# Fitting a minibinder to a DUF3304 domain

How does a small protein grip a surface that mixes aromatic rings, exposed loop backbone and charged side chains? Rings call for close nonpolar contact, while polar groups need new partners to replace the water they give up. Our target, a DUF3304 domain-containing protein from Pseudomonadota, poses this problem to an 81-residue minibinder that meets it with two helices and an N-terminal loop.

Target sequence: MAASSITAYNHTPDYIHQFYIDDAWGGNSFAYGGGGGFVCCVTYPRKWHQGLSVKVRWTISSSDPNATGAEAEETWHEAIVPIEKYDKPGNVNVHFLPNGNVRLIISSKGAGHPDYPGPDYPVKPPDFHFEPWRGAASEAEARARSR

Starting binder: NGKVHPFEIPTPEEIADTIANQIAQLDFIAVRFGKDAVREAFEDAEASMLKMMQAFDPELREFARRQLEIARKRYLELLSQ

This is the structural model for those sequences.
């Protein structure tokens, strides 16, 4: 068995307050963000085989910091997510995609690296207004990062 | 399964970025979900970092401890508001 840290990428307009890979807490993820943090840890086989999967559970709420009532409350979602083929152990990258789709990619490279087999870094639409987290150095570093 | 160890050890910069991101999330959680949720989020983030630190060498572990104290300071400030 191998163990790796978890990094999330959120390709949705929603705030993900919490998510779990099987029983491992994965953290939070702001809309259209991710790639800058790590949480410990999920275990998986050192050698990939067909049929490997995990259960991902996550919550969605509004990214509007002033949201109230039902929009401010979390809704729970879950999916059985295949662990995509990996040649060797590496960081566990979780991509939250539109329409409740989730991908899990094990790679030592992160989104934005040319050798990364998963989706690119999340792209914020020009009409999205809620940016509760924005560090110019952090964002630039995530986009230029070589992992 | 025995002890869980991160396969890739983070750099000091990656640890600092993790802490900065956690602080930003605590600020949003304080506004959206209140102090009980801030406490829960900080406790989860702290437990995660402490678990990773088991695999760090002493110098990196001390750096991570100092970074975690920055997040703890912000967490305590948010609870006092």

All structures and effects described here come from computation rather than experiment. Each mutant is made from the current lead, the best binder so far, and compared with it.

1. What happens to predicted affinity with R32Q? It falls sharply. In the starting binder, R32 on helix 1 hydrogen bonds to target S61 and the backbone of S62 and D64, and rests against A72. Glutamine is shorter and uncharged, so it probably cannot span this loop, although the mutant cannot be placed reliably enough to check.

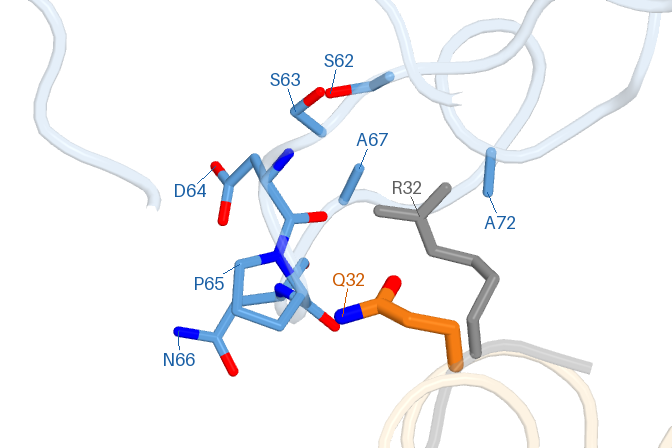
R32Q overlaid on the earlier pose near target S62, D64 and A72, with the old side chain gray, the new one orange and target residues blue. These views use one predicted model apiece and draw its polar contacts as dashes; the text goes by what most predictions agree on, which may be fewer bonds.

2. Where does the T18K and K51Y mutant rank in predicted binding? Far below the current lead. T18 on helix 1 lies against target G37 and hydrogen bonds to the F38 backbone, while K51 on helix 2 touches target C40. A long lysine may fit poorly so near the target's backbone, but the modelled complex is uncertain and either change could be responsible.

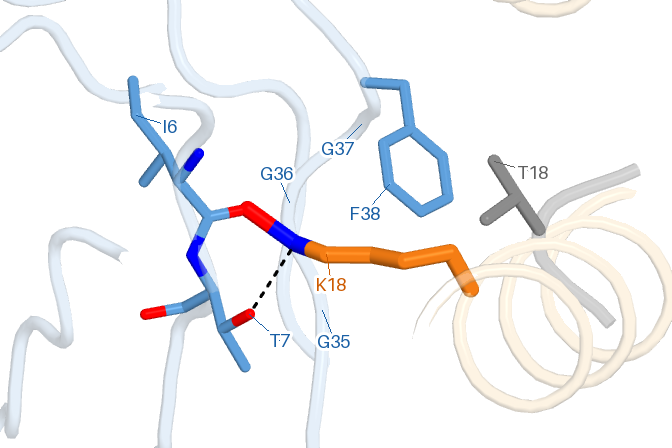
T18K beside target G36, G37 and F38.

3. After D44H, is the binder expected to bind more or less avidly? Much more avidly, and this mutant becomes the current lead. Position 44 on helix 2 meets target W25 both before and after, but a histidine ring plausibly suits tryptophan better than a carboxylate that prefers water. Binder A45 also comes against W25. Meanwhile, binder Q25 trades its hydrogen bond to the target's N28 backbone for one to Y15.

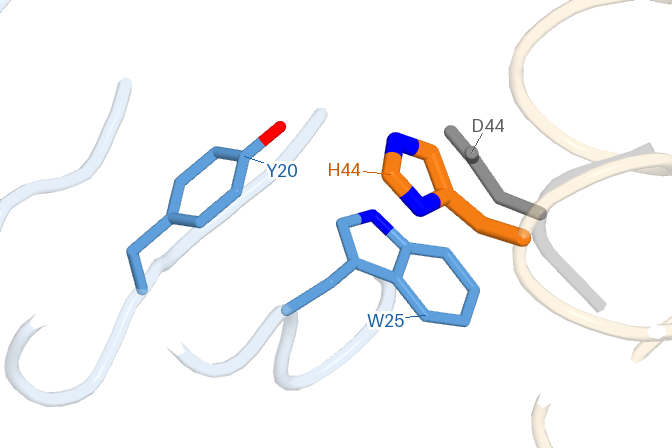
D44H with target Y20 and W25.

4. Is binding predicted to be better with T18V and N21T? No, far worse. Valine touches target G37 and F38, but it lacks threonine's hydroxyl, and the hydrogen bond to the F38 backbone disappears. Further along helix 1, N21 only grazes target F30, and its replacement finds no lasting partner. The missing bond is a plausible cause, though the two changes are not separated.

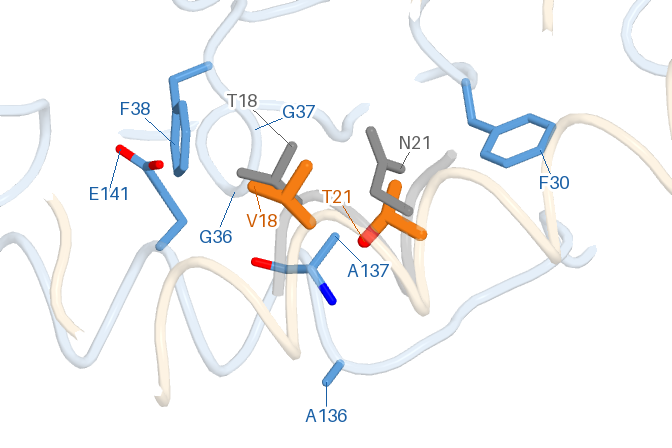
T18V and N21T near target F30, G37 and F38.

5. Do F7V and T11S bring a predicted gain in binding? Yes, and both join D44H in the current lead. Loop position 7 keeps its backbone hydrogen bond with target A3, while its packing shifts from target C41 to P89. Position 11 has no persistent contact either way. Binder E8 gains a hydrogen bond to target N91, so the loop may sit better, but neither change can be credited alone.

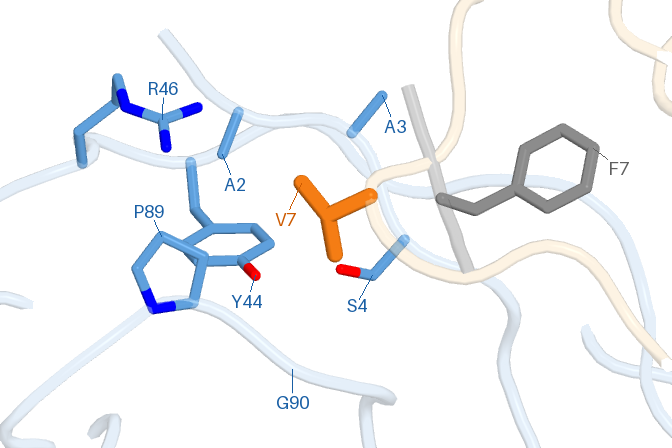
F7V near target A3 and P89.

6. What is the computed effect of E8K on binding? Neutral, so the lead stays. E8 in the binder's loop hydrogen bonds to target N91 and S108, whereas lysine makes no stable contact. Binder P10, I15 and T18 settle against target F38, which may offset the loss.

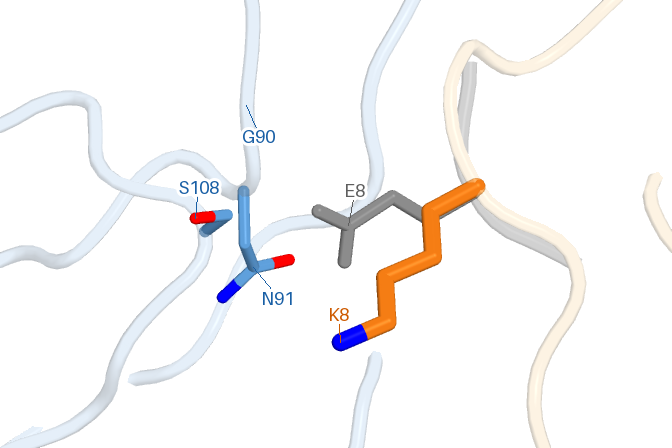
E8K with target G90, N91 and S108.

7. How does predicted affinity respond to E8T and Q25L? It falls. Threonine only brushes target N91, giving up the glutamate's hydrogen bonds. Leucine on helix 1 still touches target N28 and F30 but cannot hydrogen bond to Y15. Since E8K loses its bonds without penalty, suspicion leans toward Q25L, though E8T may also contribute.

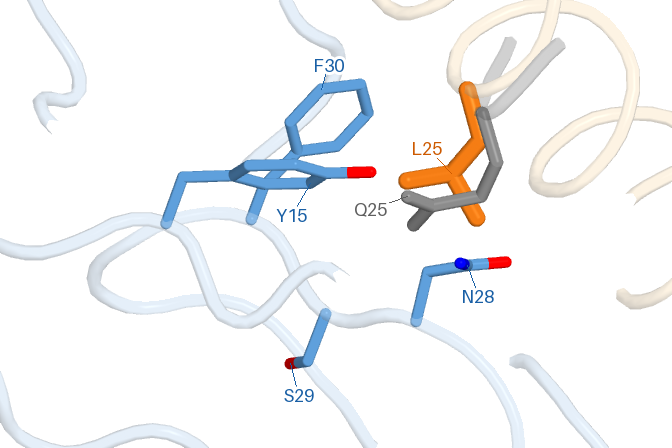
Q25L among target Y15, N28 and F30.

8. How does R32K with A37E rank in modelled binding? Level with the current lead, so neither change is kept. Lysine retains the hydrogen bond to the target's S62 backbone and leans on Y15, but loses the bonds to S61 and D64. On helix 2, glutamate makes fuller contact with target H17 than alanine does. Set beside R32Q, this suggests that a long, positive side chain serves at position 32, although A37E could be masking a cost.

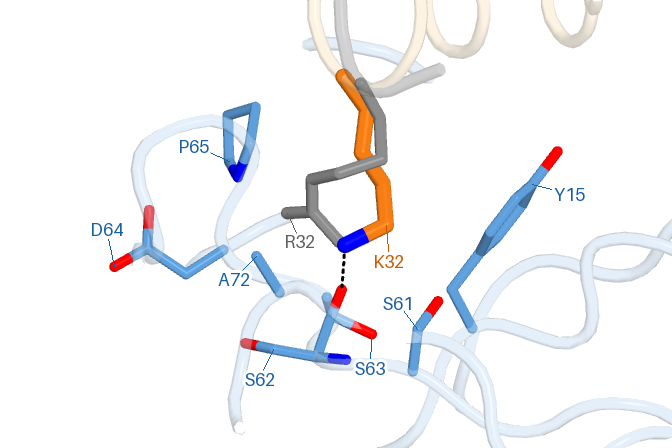
R32K near target Y15, S61, S62 and D64.

9. With F28N and M52H, is the predicted grip tighter or looser? Much looser. F28 on helix 1 nestles among target Y15, F30, P65 and P132, while the small, polar asparagine scarcely reaches Y15. Histidine at 52 on helix 2 keeps the contact with target C40 and adds F38. Emptying the ring-lined patch therefore looks like the likelier cause.

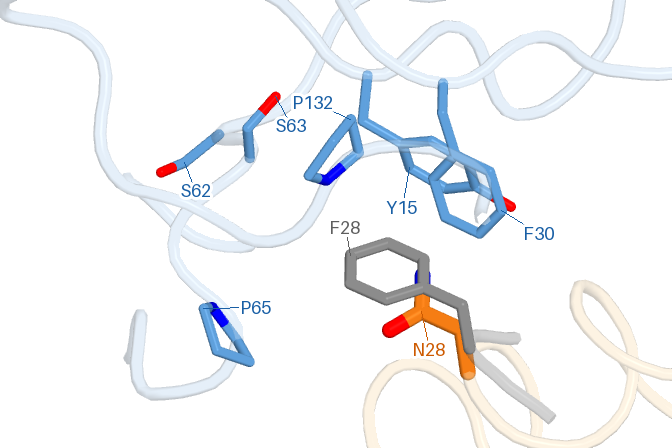
F28N among target Y15, F30, P65 and P132.

10. Do Q25Y and I29L make for better predicted binding? No, worse. Tyrosine touches target Y15, N28, S29 and F30, replacing glutamine's hydrogen bond to Y15 with bonds to the N28 and F30 backbone. Leucine, a helical turn away, meets target H17 as isoleucine does. Binder A24 loses contact with target F30, so the larger ring may disturb the helix's fit, but the contacts give no clear explanation.

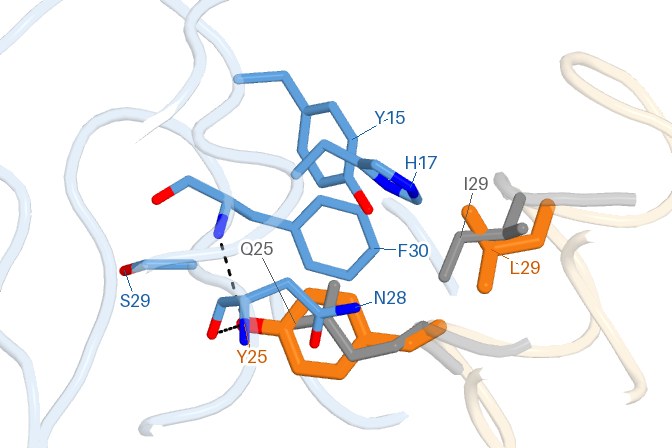
Q25Y and I29L with target Y15, H17, N28 and F30.

11. Should T18L with H44Y count as a gain in modelled binding? No, it is a large loss. Leucine lies against target G37 and F38, and its backbone bonds to G36, but threonine's hydrogen bond to the F38 backbone is gone. Tyrosine at binder position 44 stays against target W25. The result echoes the other T18 mutants, although a cost from the larger ring cannot be excluded.

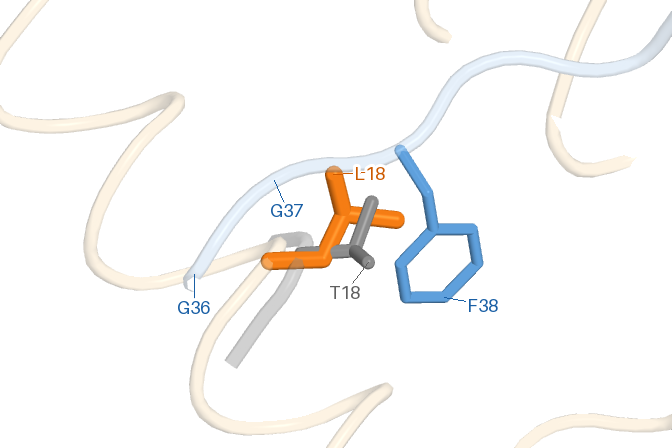
T18L beside target G36, G37 and F38.

12. What effect are F28L and F33Y expected to have on binding? A strongly unfavourable one. Leucine keeps only target Y15, losing F30, P65 and P132. Tyrosine at 33, also on helix 1, stays against target H17 and E74, leaves Y15 and adds a hydrogen bond to the A72 backbone. Position 28 seems to need a broad ring as well as nonpolar character, though F33Y may share the blame.

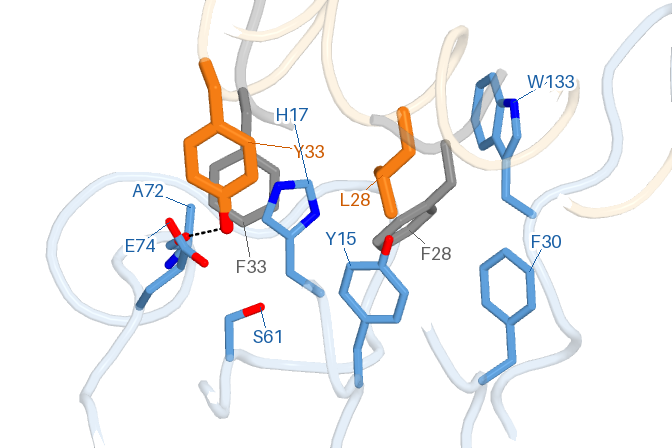
F28L and F33Y near target Y15, H17, F30, A72 and E74.

13. Which way does predicted affinity move with D17E? It holds steady. In the current lead, D17 on helix 1 touches target A140 and forms salt bridges with R143 and R147. The longer glutamate lies against target G36 instead. Those bridges may be worth little, as is common where water competes for the charges.

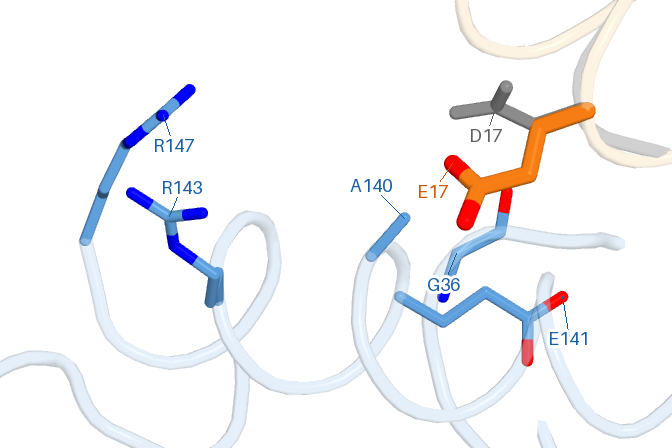
D17E with target G36, A140, R143 and R147.

14. Where do D17F and F28W place the binder in predicted affinity? About level with the current lead. Phenylalanine at 17 exchanges the salt bridges for packing against target G36, G37 and A137, while keeping A140. Tryptophan at 28 retains target Y15, F30 and P65, and touches S63 in place of P132. A large aromatic side chain appears able to cover this patch, at least in this pairing.

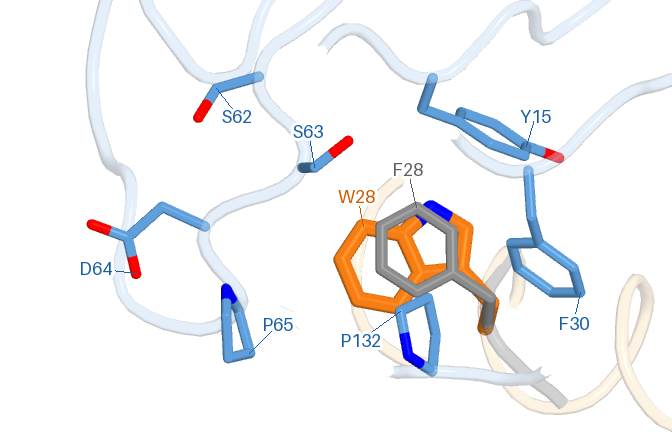
F28W among target Y15, F30, S63, P65 and P132.

15. Does E14M make modelled binding more or less avid? Apparently neither. E14 on helix 1 rests on target F38 and forms a salt bridge with R147, while methionine only skims both. Binder P10, I15 and T18 gain contact with target F38, but that shift also appears in mutants that fare worse, so it is no sure sign of compensation.

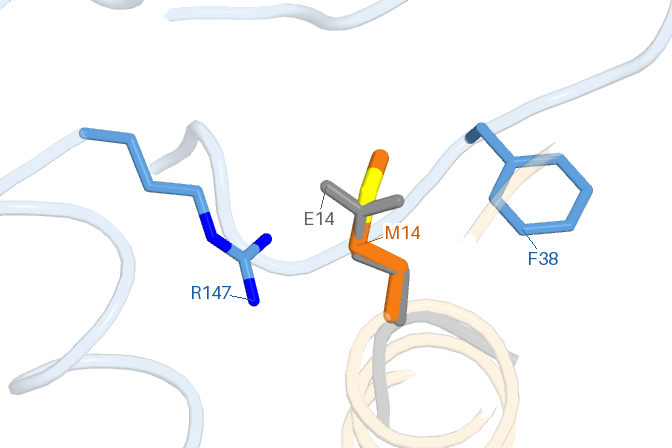
E14M beside target F38 and R147.

16. Is the binder expected to bind better with E14F and K51L? No, about the same. Phenylalanine gives up the salt bridge and spreads over target G36, G37, F38 and R147. Leucine preserves the lysine's contact with target C40, suggesting that a hydrocarbon chain is enough there. The wider contact brings no net predicted benefit.

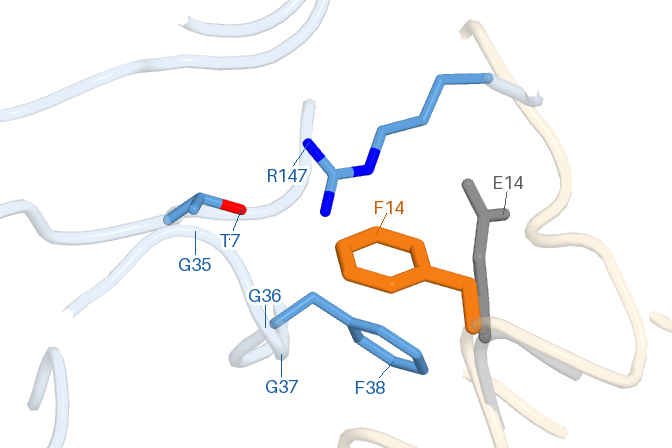
E14F near target G36, G37, F38 and R147.

17. Is E14K predicted to gain binding? No, it is neutral. Lysine loses the salt bridge to target R147 but still touches F38 and also reaches G37. That even a charge reversal is tolerated suggests that little depends on this bridge.

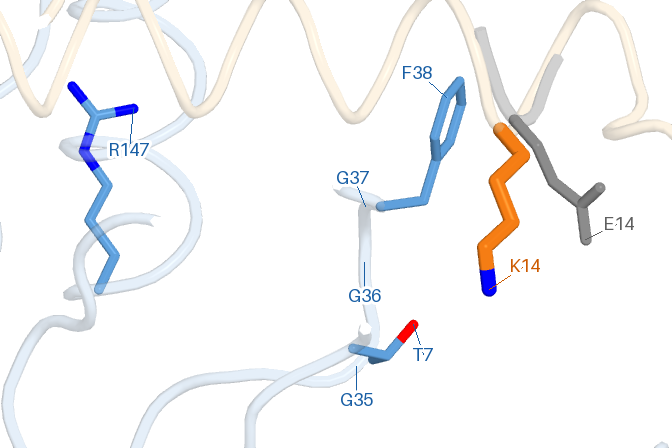
E14K near target G37, F38 and R147.

18. How does E8N affect computed binding? Unfavourably: binding suffers. The shorter asparagine makes only glancing contact with target G90, N91 and S108, losing the glutamate's hydrogen bonds. Salt bridges from binder E13 and E14 to target R143 and R147 also disappear. Yet E8K loses the same hydrogen bonds and holds level, so the contacts do not fully explain this result.

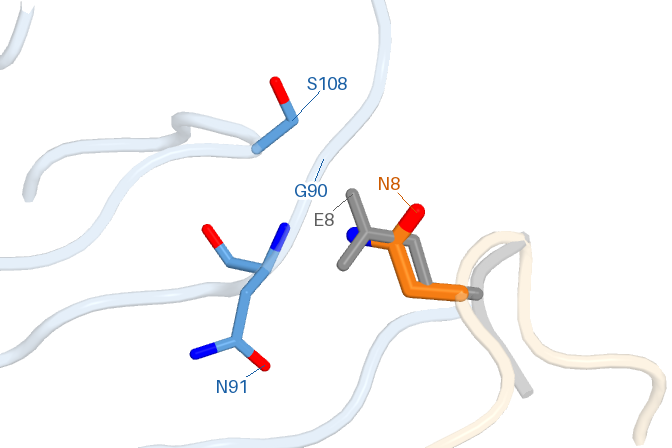
E8N with target G90, N91 and S108.

The best design overall is mutant 5, which carries F7V, T11S and D44H. Its interface is modelled with confidence, and its predicted binding is far better than that of the starting binder.

Final sequence: NGKVHPVEIPSPEEIADTIANQIAQLDFIAVRFGKDAVREAFEHAEASMLKMMQAFDPELREFARRQLEIARKRYLELLSQ

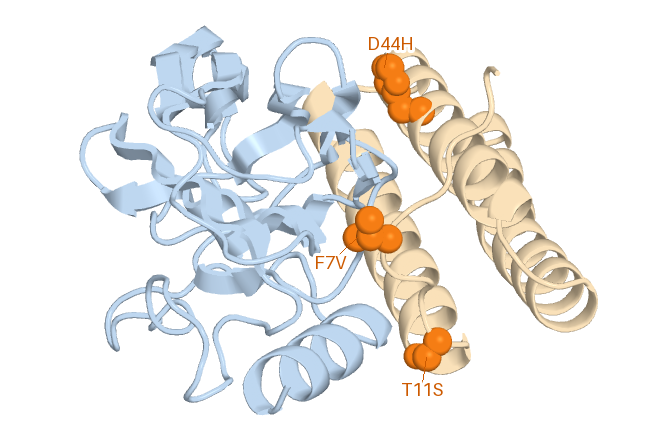
The final complex, with the target pale blue, the binder pale orange and the F7V, T11S and D44H side chains as orange spheres.

So what does this target want? The predictions favour rings against its rings. Histidine in place of aspartate at binder position 44, facing target W25, is the clearest single improvement. At position 28, phenylalanine or tryptophan covers the target patch around Y15, F30 and P65, while mutants carrying asparagine or leucine there fare much worse.

The predictions also favour well-placed polar groups along helix 1: threonine at 18 for the target's F38 backbone, glutamine at 25 for target Y15, and arginine, or perhaps lysine, at 32 for the target loop around S62. Glutamine at 32 is best avoided. So are the replacements tried at 18 and 25, although the evidence there, as at 28, comes only from paired changes.

In the binder's N-terminal loop, the favoured combination is V7 with S11, and position 8 accepts glutamate or lysine more readily than asparagine. Positions 14 and 17 tolerate quite different side chains despite their salt bridges, and extra packing there yields no predicted gain in the mutants tried.